# Shaping a minibinder for a bacterial acetyltransferase

The target is bacterial [ribosomal protein bS18]-alanine N-acetyltransferase.

Target sequence: MMNYQLREATIADLDGIMNVEIQSFSLPWSREAFYNEFVKNHFARYFVIVDQEKIIGYCGVWLVVDEAHITNIAILPEYRGQKLGELLLSSIMDYSIQQGAKSMTLEVRVSNIIAQSLYKKLGFFEGGIRKNYYTDNQEDALVMWVNL

Starting binder: QGDAKPEAMREMLLSILIRLKPEMSPEALERLANEMIEALEIQGKALGYPFDAEAFRRAVRDN

Predicted complex (target, then binder):
């Protein structure tokens, strides 16, 4: 019986978040970057999804006044296909509402049609293009946002 | 990844400051701007992305 827990992350989760990060991205954030987010960045919030004691996914958001911006969302490859990214994002949207956010925004590769479809399902709509946003291949980002 | 994230956050923070500018005292606006700049500098430094705080302050003033 699978019983995933979703909760706010603490600094104790840093190694687990790094494990998800290095398996998810070709240009992962450094451990120092995550440490600074937890310790020094008062806008940042992180959430993890946990299978027993194992961190299997995370999502980061900056909450600033009444606006939220998703920084990253990632699920371990072997746990994909179970709508866990949707669960994480839905939960962070609910949390952001509770914290007073009135809008949420994110960026997604213009080529990532699967993620775009998920975001549209959750109520996000297209809000513009950031040219050459991704440094690995100079791909444009689609900016998407939702009223909360 | 890193270059993209600081740019998007800078733009969001700037838009918030511009929106709040008519509602805040200059001193309160400067305090909020300083908090935003600190977050952008710390993250940019950790990721190796240069951040131009003077350009950010100028953008707030000019808009």
């Amino acid at each position: 019986m699978m019983n995933y827990q979703l909760r706010e992350a603490t600094i104790a989760d840093l190694d687990g978040i790094m494990n998800v990060e290095i398996q998810s991205f070709s240009l992962p954030w450094s451990r120092e970057a995550f440490y600074n987010e937890f310790v020094k960045n008062h806008f940042a919030r992180y959430f993890v999804i946990v299978d027993q004691e194992k961190i299997i996914g995370y999502c980061g958001v900056w909450l600033v006044v009444d606006e939220a911006h998703i920084t990253n969302i990632a699920i371990l490859p072997e746990y994909r296909g179970q709508k866990l990214g949707e669960l994480l994002l839905s939960s962070i949207m609910d949390y952001s509402i509770q914290q007073g956010a009135k809008s949420m925004t994110l960026e997604v590769r213009v080529s990532n049609i699967i993620a775009q479809s998920l975001y549209k399902k959750l109520g996000f709509f297209e809000g513009g293009i950031r040219k050459n946003y991704y440094t690995d291949n100079q791909e444009d980002a689609l900016v998407m946002w939702v009223n909360l | 990844q890193g270059d993209a994230k600081p740019e998007a956050m800078r733009e969001m923070l700037l838009s918030i400051l511009i929106r709040l500018k008519p509602e805040m005292s200059p001193e309160a606006l400067e305090r909020l701007a300083n908090e935003m700049i600190e977050a952008l500098e710390i993250q940019g430094k950790a990721l190796g992305y240069p951040f131009d705080a003077e350009a950010f302050r100028r953008a707030v003033r000019d808009n």

Every structure here, and every gain, loss or tie, is computed rather than measured.

## The N-terminal loop and the helix contacts

What happens with D to P at position 3 and A to V at position 39? The binder's loop residue D3 grazes the target's T135, while A39, in helix 2, rests against the target's F43 and W62. The pair is predicted to improve binding and is carried forward. P3 meets the target's F25, W29 and N72, and V39 adds its N41. Extra nonpolar surface probably suits these aromatic patches, though neither swap can take sole credit.

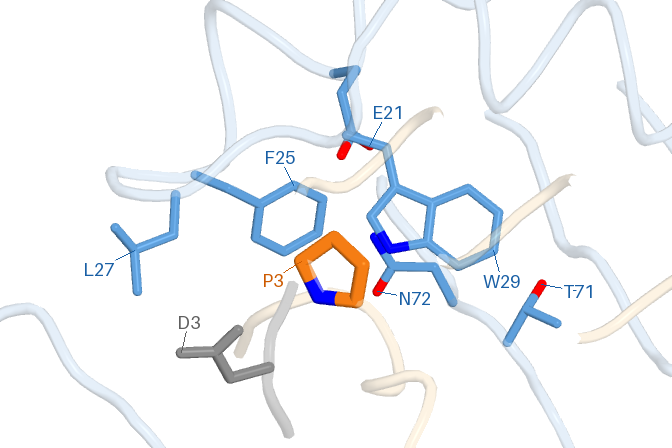
D to P at position 3 near target F25, W29 and N72, with the old binder overlaid on the new pose (old side chain gray, new orange, target blue). In every panel, a dashed line is a polar contact in that particular model; the text goes by what most predictions agree on, which may be fewer bonds.

How about Q to Y at position 1, where glutamine touches the target's V108 and hydrogen-bonds to its R109, N112 and Y119? Predicted binding holds level, so Q1 stays. The tyrosine lies against the target's F25, I73 and A115, perhaps trading hydrogen bonds for packing of similar worth.

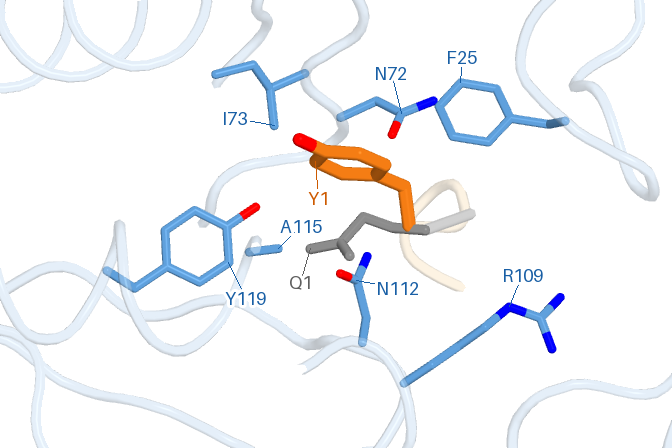
Q to Y at position 1, with target F25, I73 and A115.

Does L to Y at position 20 matter, where helix 1 touches the target's V65? The candidate is predicted to bind about as well, and L20 remains. Tyrosine keeps that contact and hydrogen-bonds to the target's D66, a bond that may merely replace one to water.

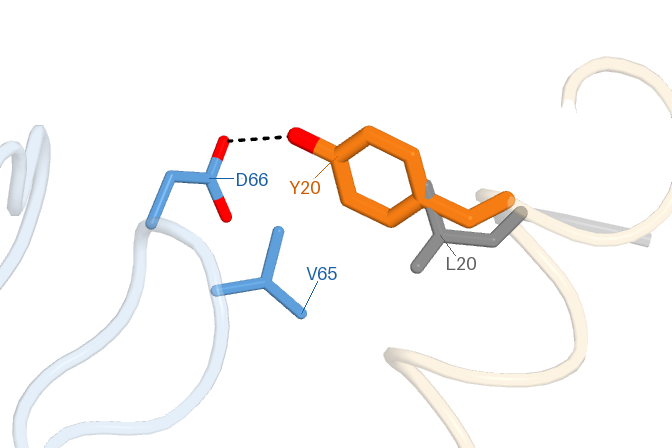
L to Y at position 20, beside target V65 and D66.

What about Q to K at position 1 with M to Q at position 36? Q1 has its hydrogen bonds, and M36, in helix 2, leans on the target's F43. Together the swaps are predicted to impair binding and are dropped. K1 touches the target's F25, while Q36 still meets F43. Lost bonds or a polar amide against an aromatic ring could be responsible.

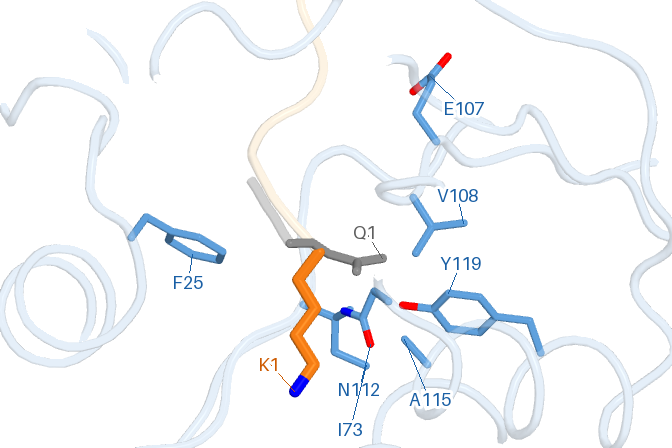
Q to K at position 1, with target F25, N112 and Y119.

And K to I at position 5 with M to A at position 36? The loop's K5 lies against the target's Y133 and bonds to it through the backbone, while M36 contacts the target's F43. This candidate is predicted to improve binding and becomes the best design so far. I5 keeps the backbone bond and reaches the target's W29, while A36 only brushes F43. Either new packing or relief of crowding might explain the gain.

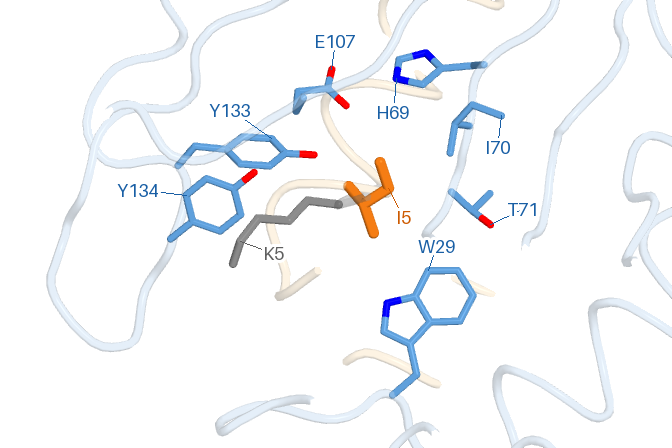
K to I at position 5, near target W29 and Y133.

What does reversing one swap do, with I to K at position 5, where isoleucine touches the target's W29? Predicted binding is essentially unchanged, and I5 stays. Lysine settles back against the target's Y133. That points to A36 as the source of the previous gain, possibly because it leaves more room than methionine or glutamine.

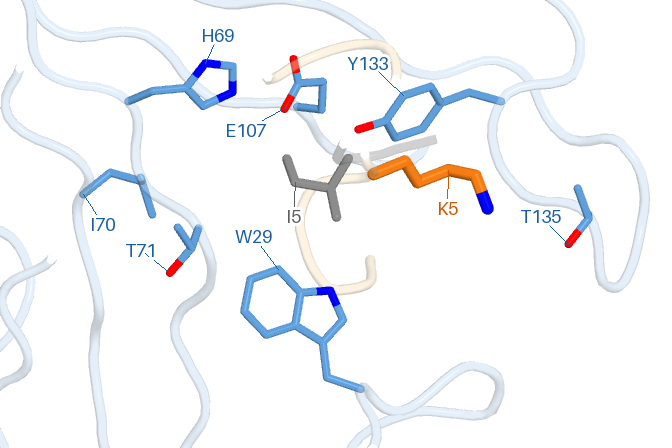
I to K at position 5, near target W29 and Y133.

How does I to L at position 5 fare alongside L to Y at position 47? Both old residues touch the target's W29, and L47, in helix 2, also meets its A33. The combination is predicted to impair binding and is set aside. Those contacts persist, but hydrogen bonds disappear between position 5 and the target's Y133, and between binder Q43 and target N36. The bulkier tyrosine may nudge helix 2.

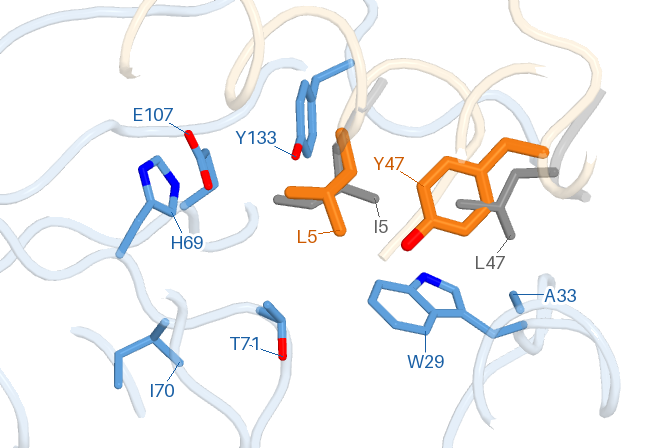
I to L at position 5 and L to Y at position 47, with target W29, A33 and Y133.

What if I to L at position 5, beside the target's W29 and Y133, comes alone? It ties with the best design so far in predicted binding and is not kept. Leucine contacts the target's W29 and T71 without the backbone bond, so Y47 was probably the previous candidate's problem.

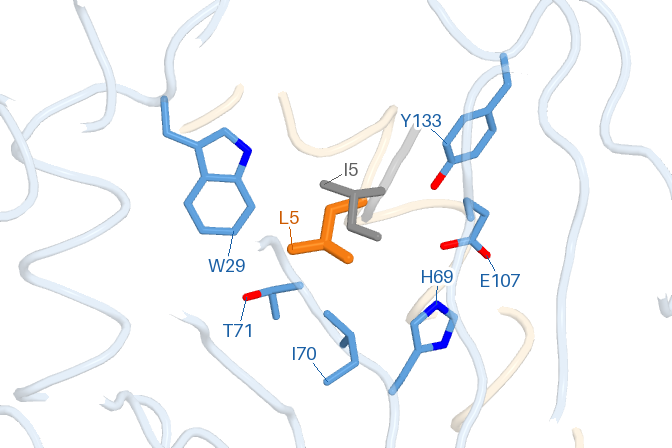
I to L at position 5, near target W29, T71 and Y133.

## The helix faces and the chain's tip

What comes of A to E at position 8 and L to Y at position 32? A8, in helix 1, touches the target's R130, and L32, in helix 2, its F43. The swaps are predicted to impair binding severely, and neither survives. E8 forms a salt bridge with R130 but sits close to the target's negatively charged E107, while Y32 finds no stable partner. Repulsion and lost packing are both plausible causes.

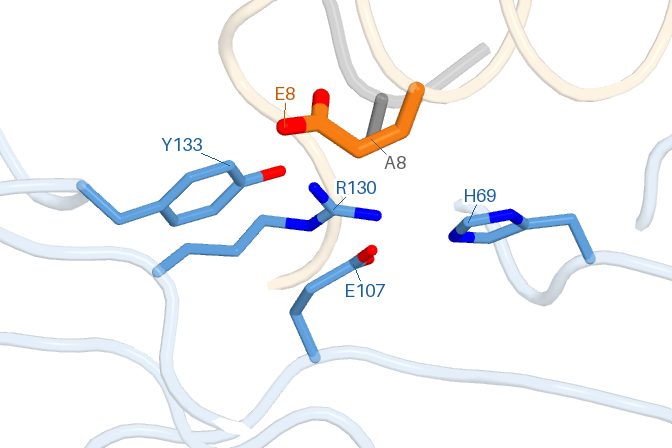
A to E at position 8, among target H69, E107, R130 and Y133.

What about trimming side chains, with Q to A at position 1 and L to A at position 20? In the best design so far, Q1 hydrogen-bonds to the target's E21 and N72, and L20 touches its V65. Little changes in predicted binding, so both originals stay. A1 makes a backbone bond to the target's Y119, and A20 has no lasting contact. Neither original side chain seems essential.

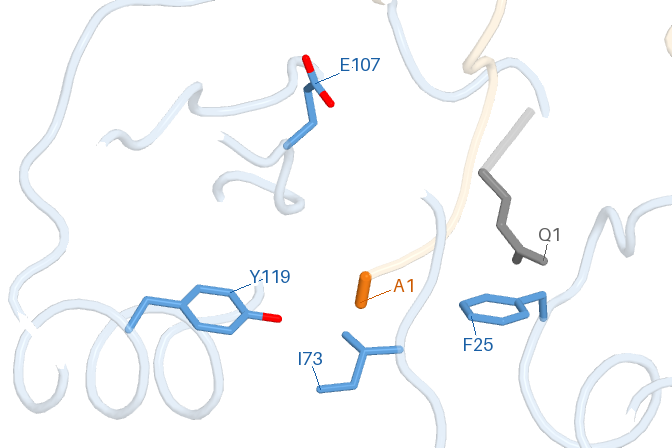
Q to A at position 1 near target F25 and Y119, with the old binder overlaid on the new pose.

Do Q to M at position 1 and A to G at position 4 shift anything? Q1 rests on the target's W29 and N72, and A4 on its Y133. The predicted effect is neutral, and neither is adopted. M1 meets the target's T71 and N72, perhaps offsetting glycine's fainter contact with Y133.

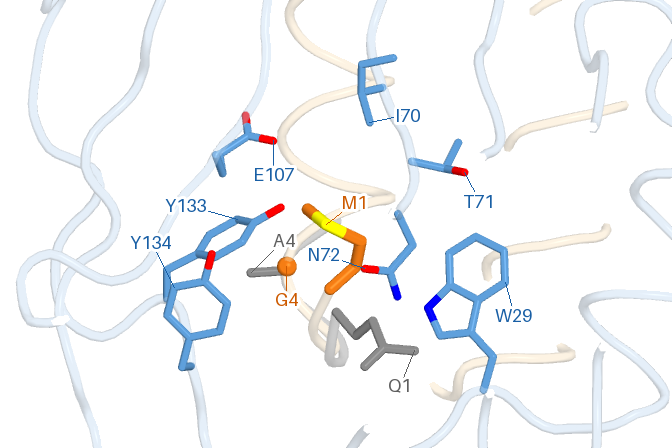
Q to M at position 1 and A to G at position 4, with target T71, N72 and Y133.

How does helix 2 respond to V to I at position 39 and A to K at position 46? V39 sits among the target's N41, F43 and W62, and A46 against its E32 and A33. This pair is predicted to impair binding greatly and is discarded. I39 keeps the same neighbors and K46 forms a salt bridge with E32, but binder Q43 loses its bond to target N36, and binder L47 leaves A33. Added bulk at either position may unseat the helix.

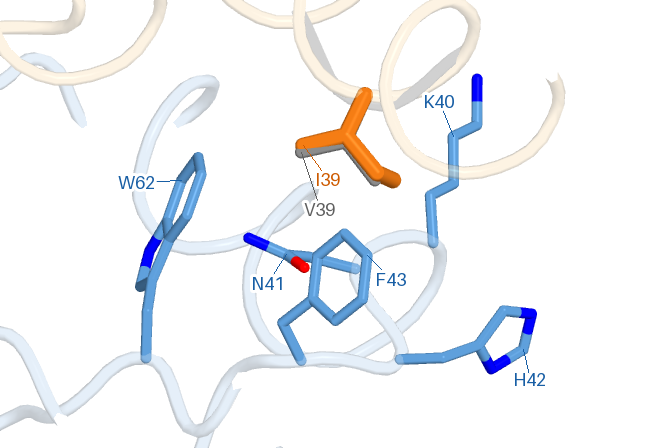
V to I at position 39, among target N41, F43 and W62.

## Around the target's strands and loops

What follows from A to N at position 4 and M to Y at position 12? A4 touches the target's Y133, while M12, in helix 1, lies across its strand residues V64, E67, A68 and H69. Predicted binding stays much the same, so neither is kept. N4 adds a backbone bond to Y133, and Y12 keeps methionine's partners while hydrogen-bonding to the target's backbone. The cost of stripping water from polar groups may cancel the benefit.

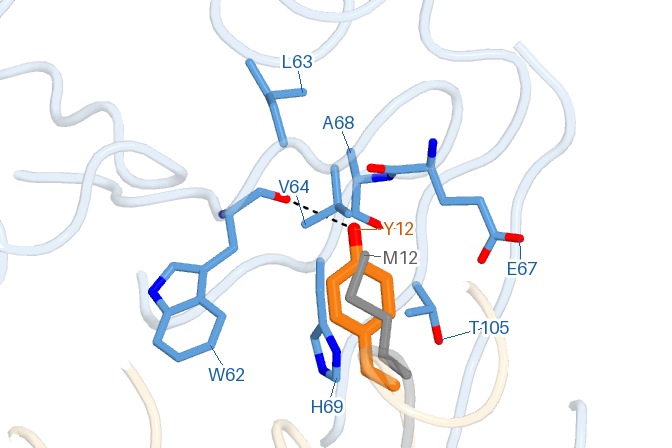
M to Y at position 12, with target W62, V64, E67, A68 and H69.

How about Q to M at position 1, by the target's N72, with M to R at position 12, on those same strands? Binding is predicted to be similar, and the design stays put. R12 retains only the target's H69, while M1 finds its I73 and Y119. The contacts do not clearly explain why thinner packing at position 12 is tolerated.

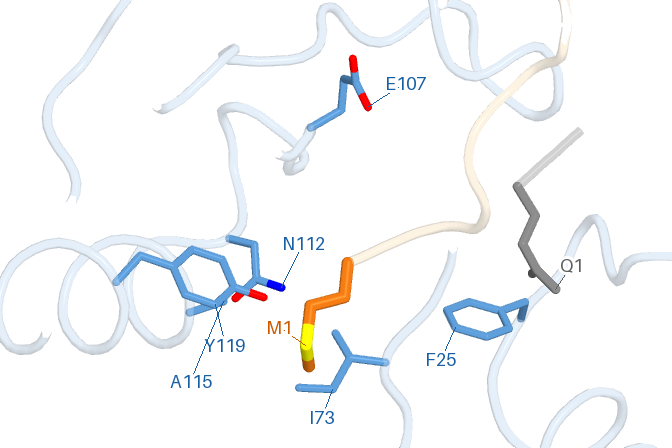
Q to M at position 1 near target I73 and Y119, with the old binder overlaid on the new pose.

What happens when I to K at position 5 accompanies E to K at position 35? I5 contacts the target's W29 and Y133, and E35, in helix 2, its F43. The candidate is predicted to impair binding and is dropped. K5 returns to Y133, and K35 hardly reaches F43. Since K5 alone was neutral, K35 is the likely cause, through lost packing or reversed charge.

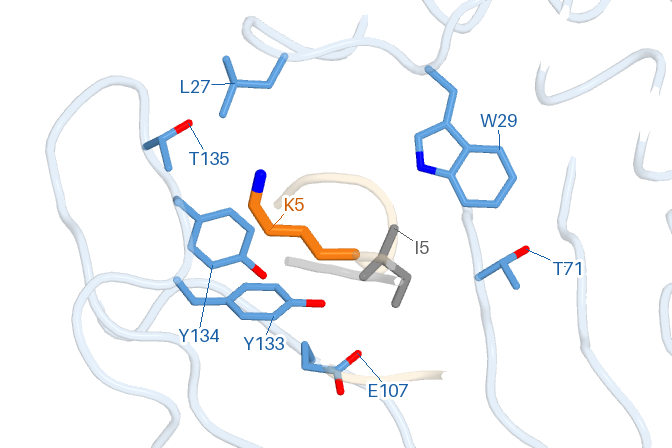
I to K at position 5, with target W29, Y133 and T135.

And M to W at position 12, where methionine spans the target's V64, E67, A68 and H69? This single swap is predicted to improve binding and is carried forward. Tryptophan keeps those partners, adds the target's W62 and hydrogen-bonds to E67. Its broad ring probably covers the strands more fully than methionine, tyrosine or arginine.

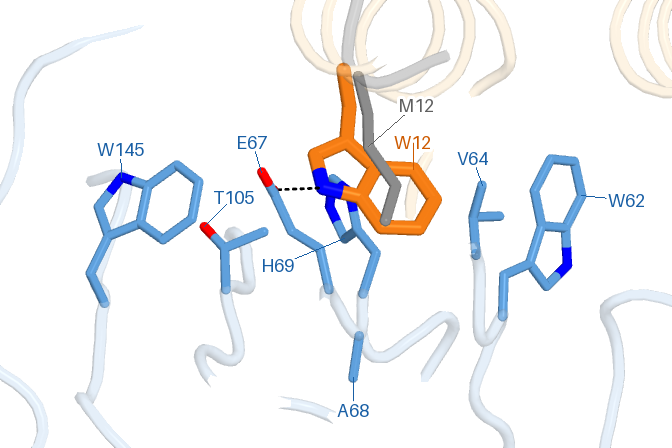
M to W at position 12, with target W62, V64, E67 and H69.

What do Q to S at position 1 and P to N at position 3 do? Both old residues touch the target's F25, and P3 also its W29 and N72. Predicted binding scarcely moves, and neither swap is retained. S1 makes a backbone bond to the target's Y134, while N3 only skims its surroundings. The loop may simply have several comparable poses.

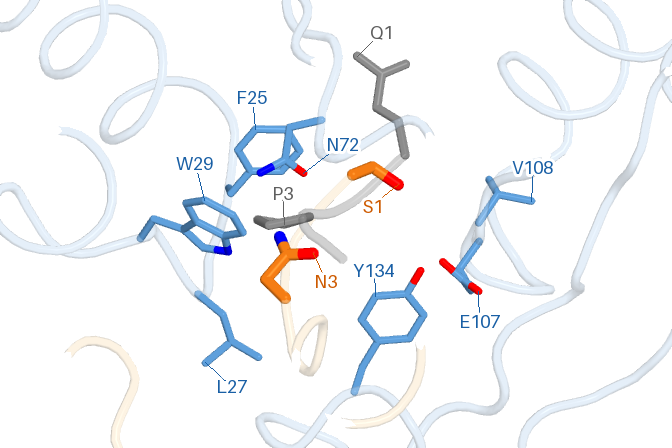
Q to S at position 1 and P to N at position 3, near target F25, W29, N72 and Y134.

## The whole interface

The best design overall carries P3, I5, W12, A36 and V39, a combination predicted to improve binding greatly over the start.

Its sequence: QGPAIPEAMREWLLSILIRLKPEMSPEALERLANEAIEVLEIQGKALGYPFDAEAFRRAVRDN

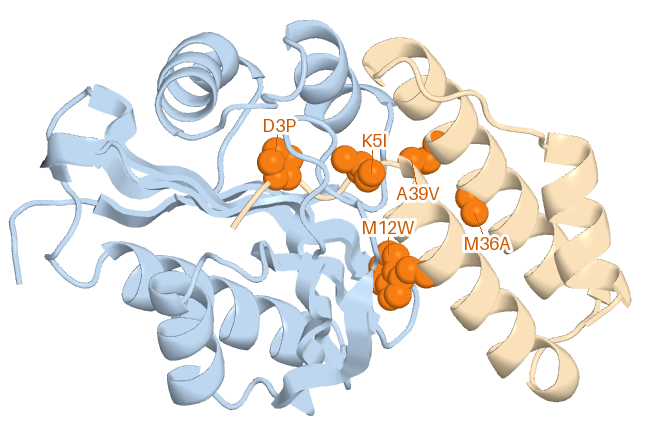
The final complex, with the target pale blue, the binder pale orange and side chains that differ from the start as orange spheres.

The predictions favor a broad hydrophobic face on helix 1, with tryptophan at position 12 joining M9, L13 and I16 over the target's strands around W62, V64 and H69. Binder E11 forms a salt bridge with target R130, and binder R19 with target D66 and E67, though neither was varied.

On helix 2, they favor compact side chains: alanine at 36 and 46, valine at 39 and leucine at 47. Binder L32 and E35 rest on the target's F43, and binder Q43 hydrogen-bonds to target N36 and E37. The N-terminal loop is more forgiving, accepting varied residues at positions 1, 3, 4 and 5.

The predictions argue against an acid at position 8 near the target's E107, lysine at 35, and extra bulk at 32, 39, 46 or 47, though each warning comes from paired swaps. Even a new salt bridge may not repay disturbed packing nearby.